Researcher: The target is a HIT domain-containing protein from the Terrabacteria group. Its site combines a helical face, the edge of a β-sheet and nearby loops.

Target sequence: MDCIFCKIVNGEIPSKILFEDDLVMVIMDNNPTVNGHALIIPKKHYTDYQELTPEILEHIFEIAKTIGPKIMQKLNAESLTLLINYGEDQKVKHFHLHLLPNFSQRENTNLKSIDEIFTILKN

Starting minibinder, 70 residues: QLVEFGNADPNVPFTLRLIVEGFSPVVLRNVVPNEAKLEQARRIARVLGGDDAEYHLEVRPITDRDRLTN

This is the structural model for those sequences.
Amino acid sequence: MDCIFCKIVNGEIPSKILFEDDLVMVIMDNNPTVNGHALIIPKKHYTDYQELTPEILEHIFEIAKTIGPKIMQKLNAESLTLLINYGEDQKVKHFHLHLLPNFSQRENTNLKSIDEIFTILKN
Amino acid sequence: QLVEFGNADPNVPFTLRLIVEGFSPVVLRNVVPNEAKLEQARRIARVLGGDDAEYHLEVRPITDRDRLTN
């Protein structure tokens, strides 16, 4: 099965990596809806939310708990939404958790380049 | 303490919002409730808020959605 996230995990498709360990990658979303829109993806292919084992589910959210506040701080976001899409809303059938920083209404309309945001988040 | 969400039509997908005290909400969009998903929500709450995390689930209708692709 061709899976874009599996290709990212094995290095066939480049990505902007914010964090990586043995189980997950945290990468910039290529079509962000807000500045700092990131994804946590497991390296093993799980189709969706219901296929996750307890161990990987807990690890994904431990990473979100660690990385999310750092993203908020570096971008001066007001809060962060953790989003799981399921069913028709999940376009890529490899589980991914969205990290969506929330800004004031004015700031949400000023998308910057992904490269600029990545530079801010890596420093 | 543990807070359980109310009755939802098992044949209609909806959005679950998991509200954990002291943390931003976790949104599960386009889901149908079942016991496995409730158990997963409890696990998430425990990770985010600790062993004694207080949380509750809110059921929302599916709204116009922001399709996120990669």

How do they meet?

Modeller: All structures and binding changes here are computed predictions, not measurements. A binder strand pairs with the target's backbone at Leu82, Ile84 and Tyr86. A binder helix covers target Tyr49, Leu57 and Phe61, and the binder's tail reaches target His98 and Leu100.

Researcher: Each substitution is in the binder, and each mutant is built on and compared with the working design, the best so far. What happens to affinity with Leu68 to Val?

Modeller: Predicted affinity holds steady. In the tail, leucine rests against target His98 and Leu100, while the shorter valine only grazes Thr33 and Leu100. That packing seems to add little here. Leu68 stays.

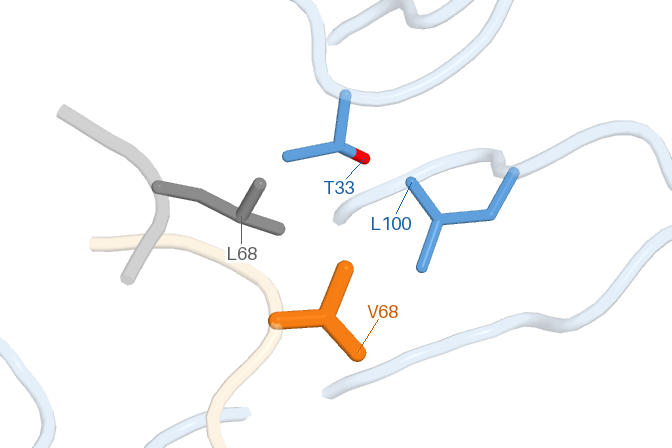
Leu68 to Val near target Thr33 and Leu100, with the old side chain gray, the new one orange and target residues blue. Dashes in these pictures mark polar contacts in a single prediction; only those that persist from model to model count as bonds in the text.

Researcher: Does Leu48 to Asn strengthen the binder's hold?

Modeller: No, predicted binding gets weaker, so Leu48 stays. This helix residue hydrogen-bonds to target Lys65 through its backbone, which asparagine could also do. The mutant cannot be placed reliably, and the contacts leave the loss unexplained.

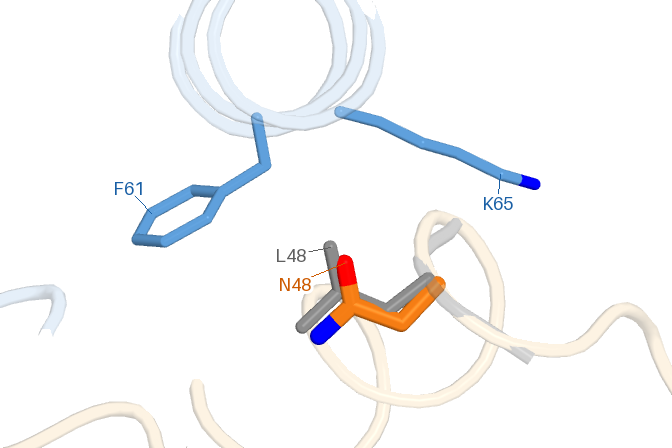
Leu48 to Asn, overlaid on the earlier pose beside target Phe61 and Lys65.

Researcher: Characterise the outcome of Gln40 to Val.

Modeller: Improved binding is predicted. This helix position gives up a hydrogen bond to the backbone of target Tyr49 but still lies against Tyr49 and Leu57. A compact nonpolar side chain probably suits that hydrophobic patch better than a flexible amide. Val40 joins the working design.

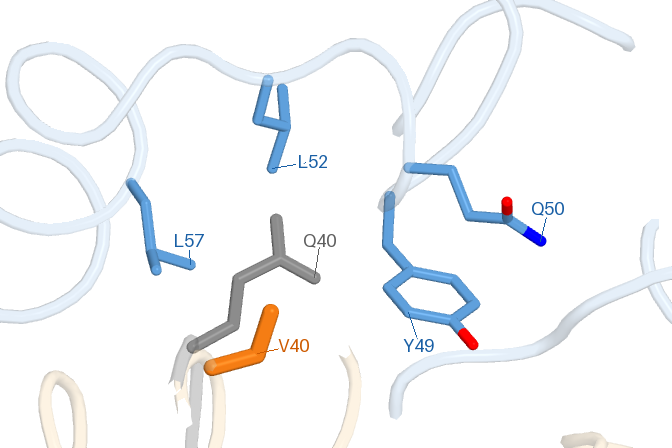
Gln40 to Val among target Tyr49, Gln50, Leu52 and Leu57.

Researcher: Choose one label for Val47 to Asp with Asn70 to Ile: beneficial, detrimental or neutral.

Modeller: Strongly detrimental in the prediction, and neither is kept. Helix residue Val47 nestles against target Glu58, Phe61 and Glu62, whereas the binder's terminal Asn70 only brushes the surface. The mutant has no dependable placement. Aspartate may be repelled by the glutamates, but the two substitutions cannot be separated.

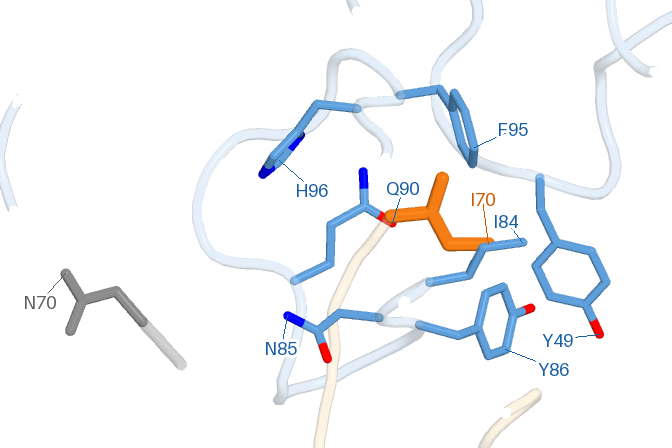
Asn70 to Ile, overlaid on the earlier pose with target Asn85, Tyr86 and His96 among the residues drawn.

Researcher: Quick check on Val27 to Leu with Leu68 to Phe: gain, loss or wash?

Modeller: A predicted wash. Leu27 preserves the strand pairing and touches target Thr81 as well as Leu83. Phe68 lies against target Thr33, Leu83 and Leu100, where the working design's leucine only skims Thr33. Extra contact need not mean a better fit, and neither is adopted.

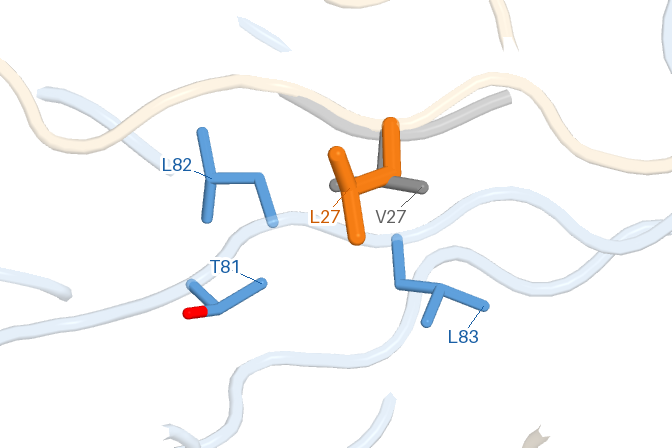
Val27 to Leu beside target Thr81, Leu82 and Leu83.

Researcher: What do Val31 to Phe and Ile44 to Thr do to binding?

Modeller: They greatly weaken predicted binding and are dropped. Loop residue Val31 touches target Tyr49, and helix residue Ile44 covers target Leu57 and Phe61. How the mutant sits is uncertain. A polar threonine on that oily patch, crowding by phenylalanine, or both could be responsible.

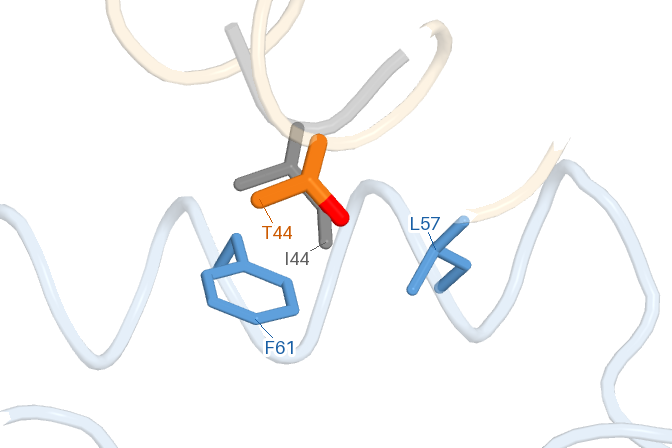
Ile44 to Thr facing target Leu57 and Phe61.

Researcher: What happens to affinity with Asn30 to Arg?

Modeller: Predicted affinity rises. This loop asparagine hydrogen-bonds to the backbone of target Tyr86. Arginine instead lies along Tyr86 and forms salt bridges with target Glu88 and Asp89. Matching that acidic loop apparently outweighs the backbone bond to Tyr86 that the binder's Arg29 loses. Arg30 is carried forward.

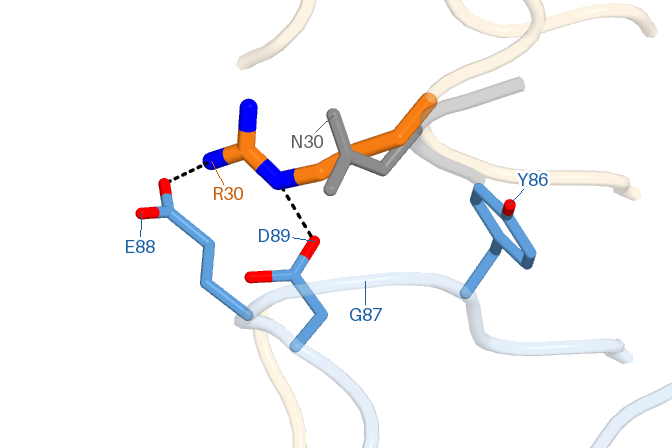
Asn30 to Arg beside target Tyr86, Gly87, Glu88 and Asp89.

Researcher: Does Arg43 to Trp with Ile44 to Val tighten the hold?

Modeller: No, modelled binding gets much weaker, and both are discarded. In the binder's helix, Arg43 meets target Pro54 and Leu57 and pairs with Glu58. Tryptophan cannot make that salt bridge, and valine offers less surface to target Leu57 and Phe61. Either could matter, but the mutant's docking is unresolved.

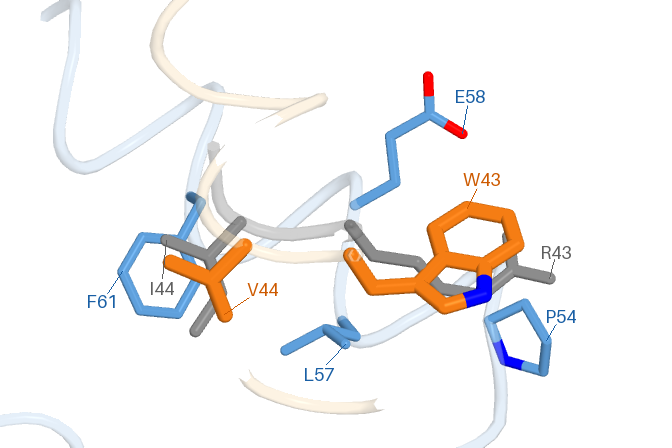
Arg43 to Trp and Ile44 to Val with target Pro54, Leu57, Glu58 and Phe61.

Researcher: How would you characterise Leu48 to Arg?

Modeller: Severely impaired binding is predicted, so leucine remains. Its backbone bonds to target Lys65, and arginine would bring a positive charge near that lysine. Repulsion is plausible, though there is no trustworthy complex to confirm it.

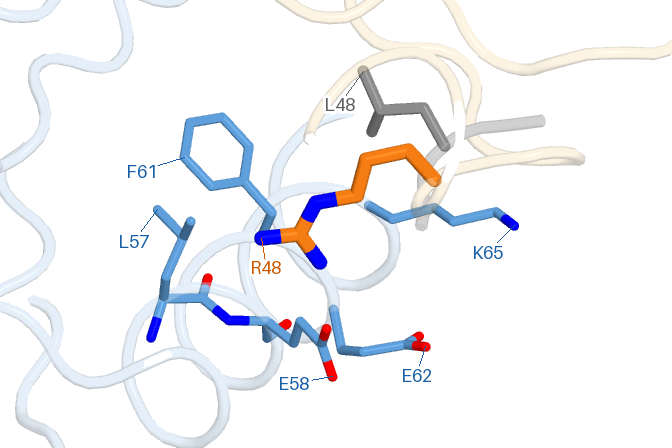
Leu48 to Arg, overlaid on the earlier pose near target Phe61, Glu62 and Lys65.

Researcher: Is Ile44 to Phe beneficial, detrimental or neutral?

Modeller: Detrimental, by a large predicted margin. Isoleucine fits against target Leu57 and Phe61, while the mutant finds no convincing position. Both side chains are hydrophobic, so the ring's size or shape is the likely problem. Ile44 stays.

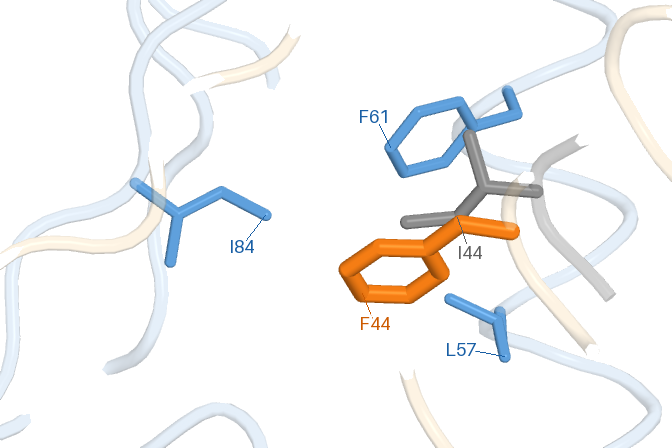
Ile44 to Phe with target Leu57, Phe61 and Ile84.

Researcher: Arg30 to Ala with Leu48 to Val: gain, loss or wash?

Modeller: A predicted loss. Alanine forfeits the salt bridges to target Glu88 and Asp89. Val48 reaches target Phe61 and Leu82, but the binder shifts, and its Ser24 and Pro25 lose their hydrogen bonds to target Leu80 and Leu82. The blame cannot be divided, and neither is kept.

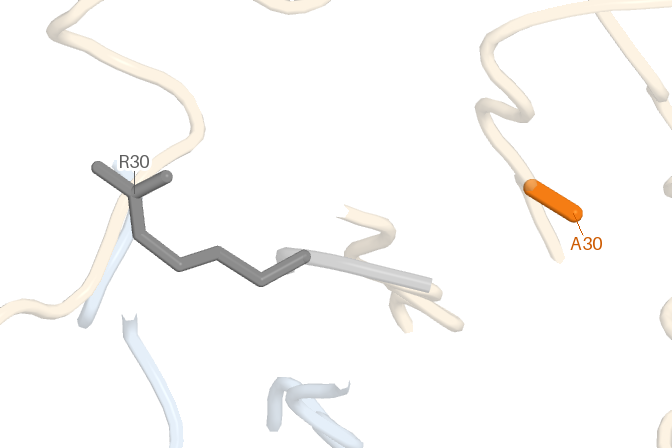
Arg30 to Ala, with the old binder overlaid on the new pose and no target residue close enough to draw.

Researcher: What do Val27 to Trp and Asn70 to Asp do?

Modeller: They weaken predicted binding sharply and are set aside. Trp27 retains its backbone pairing and adds contact with target Thr81, but binder Pro25 loses its bond to target Leu82. In the working design, Asn70 hydrogen-bonds to target Asp29 and, through its backbone, His96 and His98; aspartate makes no lasting contact. Repulsion from Asp29 and the bulk of tryptophan are both candidates.

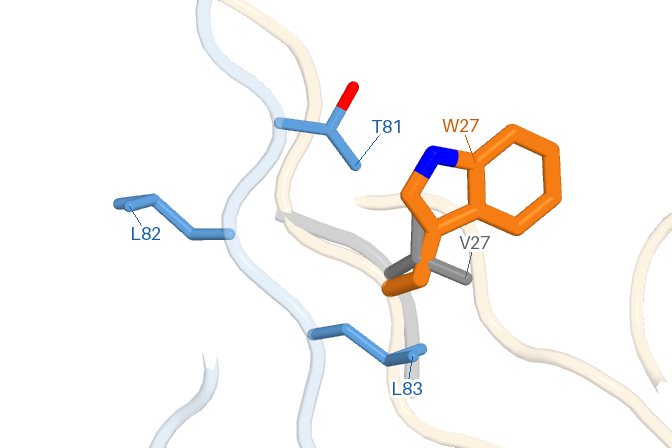
Val27 to Trp beside target Thr81, Leu82 and Leu83.

Researcher: What happens to affinity with Val47 to Glu?

Modeller: Predicted affinity falls steeply, so Val47 stays. The mutant's placement is unclear, but glutamate would put a negative charge where valine meets target Phe61, Glu58 and Glu62. This substitution comes alone, which supports the suspicion that aspartate also suits the position poorly.

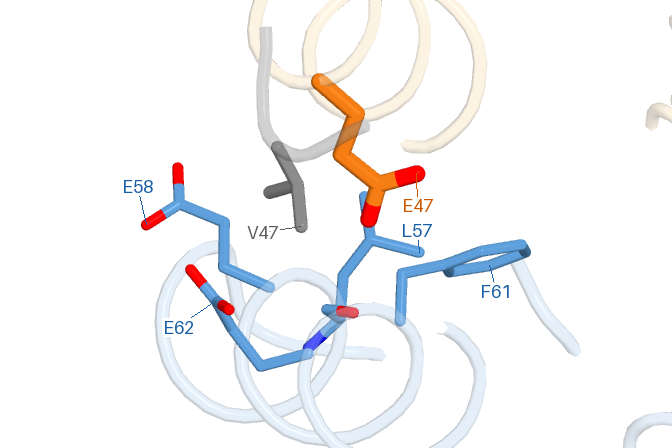
Val47 to Glu, overlaid on the earlier pose by target Leu57, Glu58, Phe61 and Glu62.

Researcher: Does Ser24 to Pro with Leu68 to Val strengthen the hold?

Modeller: Yes, it strengthens predicted binding, and both enter the working design. Pro24 stays against target Leu80 without serine's hydrogen bond, perhaps stiffening the loop before the strand. Val68 keeps leucine's contacts with target Leu83, His98, Leu100 and Phe103, loses Thr33 and adds a backbone bond to Asn85. Valine alone is neutral in the starting design, but the tail's contacts differ there, so proline cannot take sole credit.

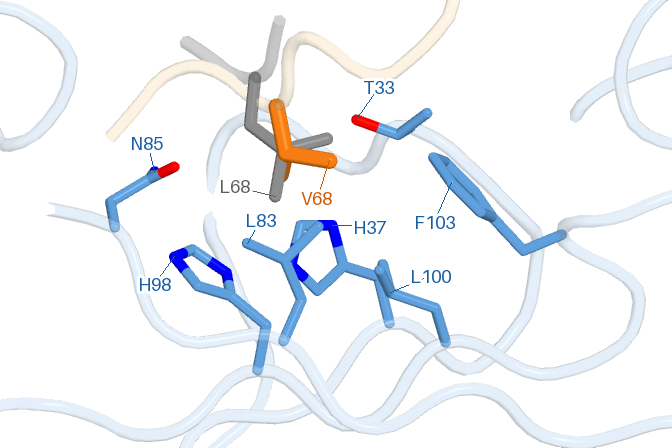
Leu68 to Val among target Leu83, Asn85, His98, Leu100 and Phe103.

Researcher: Characterise Lys37 to Ser with Arg65 to Ser.

Modeller: Improved binding is expected, and both are kept. In the helix, Lys37 touches target Tyr49 and hydrogen-bonds to Gln50; serine bonds to Tyr49 instead, as does the backbone of binder Val32. In the tail, Ser65 retains a backbone bond to target Arg106 and removes a like charge beside it, at the cost of a salt bridge to target Glu107. The new bonds or the eased repulsion could explain the gain.

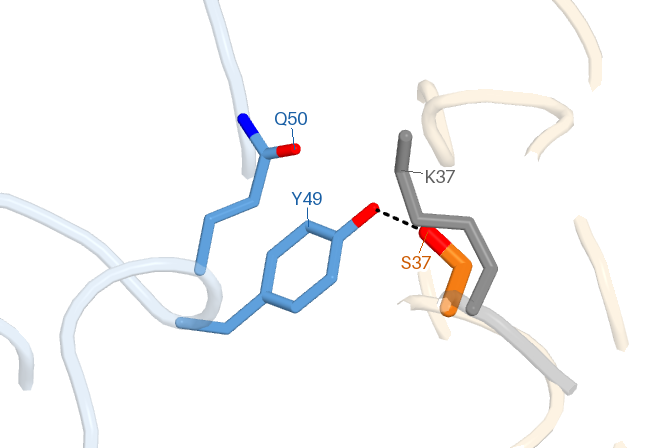
Lys37 to Ser beside target Tyr49 and Gln50.

Researcher: Choose a label for Leu48 to Asp: beneficial, detrimental or neutral.

Modeller: Neutral, as modelled. A salt bridge to target Lys65 replaces leucine's backbone bond, and binder Val47 loses its own bond to that lysine. The favorable charge may offset what is lost, as asparagine and arginine could not. Leu48 remains.

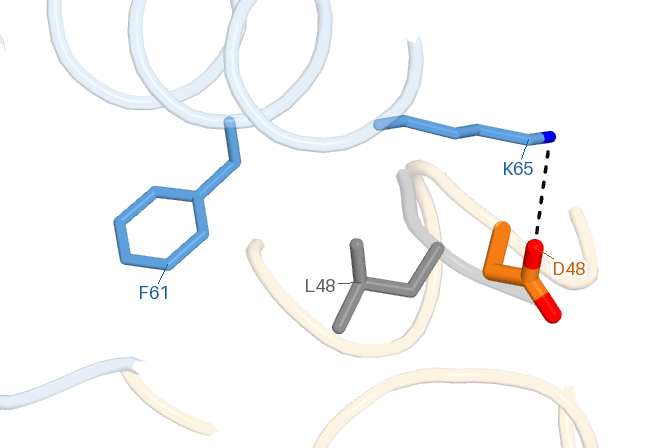
Leu48 to Asp near target Phe61 and Lys65.

Researcher: Quick check on Asp66 to Pro: gain, loss or wash?

Modeller: A computed wash. This tail aspartate only skirts target Leu83, Phe103 and Arg106. Proline settles against the latter two without evident benefit, so Asp66 stays.

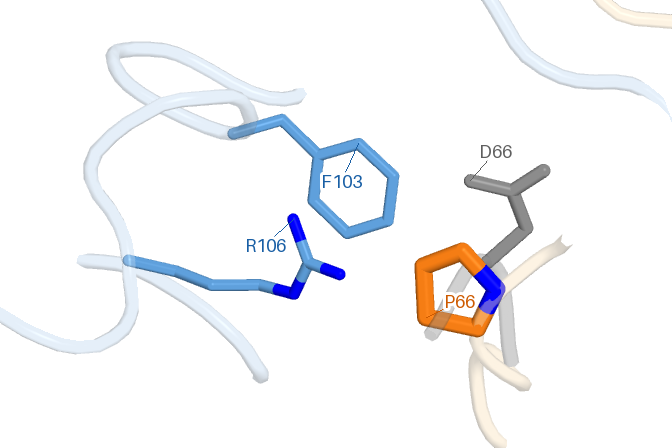
Asp66 to Pro beside target Phe103 and Arg106.

Researcher: Which design is best overall?

Modeller: The one carrying Pro24, Arg30, Ser37, Val40, Ser65 and Val68. Its predicted binding is far better than the start's, and its interface is modelled with confidence.

Final sequence: QLVEFGNADPNVPFTLRLIVEGFPPVVLRRVVPNEASLEVARRIARVLGGDDAEYHLEVRPITDSDRVTN

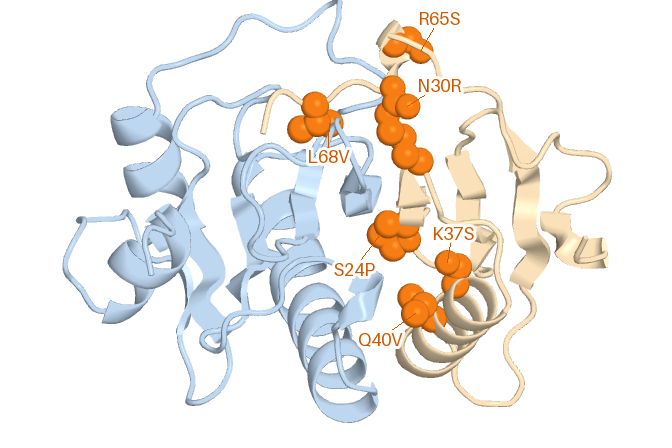
The final complex, with the target pale blue, the binder pale orange and side chains that differ from the start as orange spheres.

Researcher: What does this target want from a binder?

Modeller: The predictions favor backbone pairing from binder Pro25, Val27 and Arg29 to target Leu82, Ile84 and Tyr86, followed by Arg30 to meet the target's acidic Glu88 and Asp89. On the helix, they favor modest, branched hydrophobic residues, Val40, Ile44 and Val47, over target Tyr49, Leu57 and Phe61, with binder Arg43 beside target Glu58. Binder Pro24 with Val68, and the small polar Ser37 with Ser65, are supported only as pairs.

They argue against an acid at binder position 47, phenylalanine at 44, and arginine or asparagine at 48. Less certainly, since the evidence comes from paired substitutions, they discourage shrinking Ile44, placing large aromatics at 27, 31 or 43, and putting an acid at 70 near target Asp29.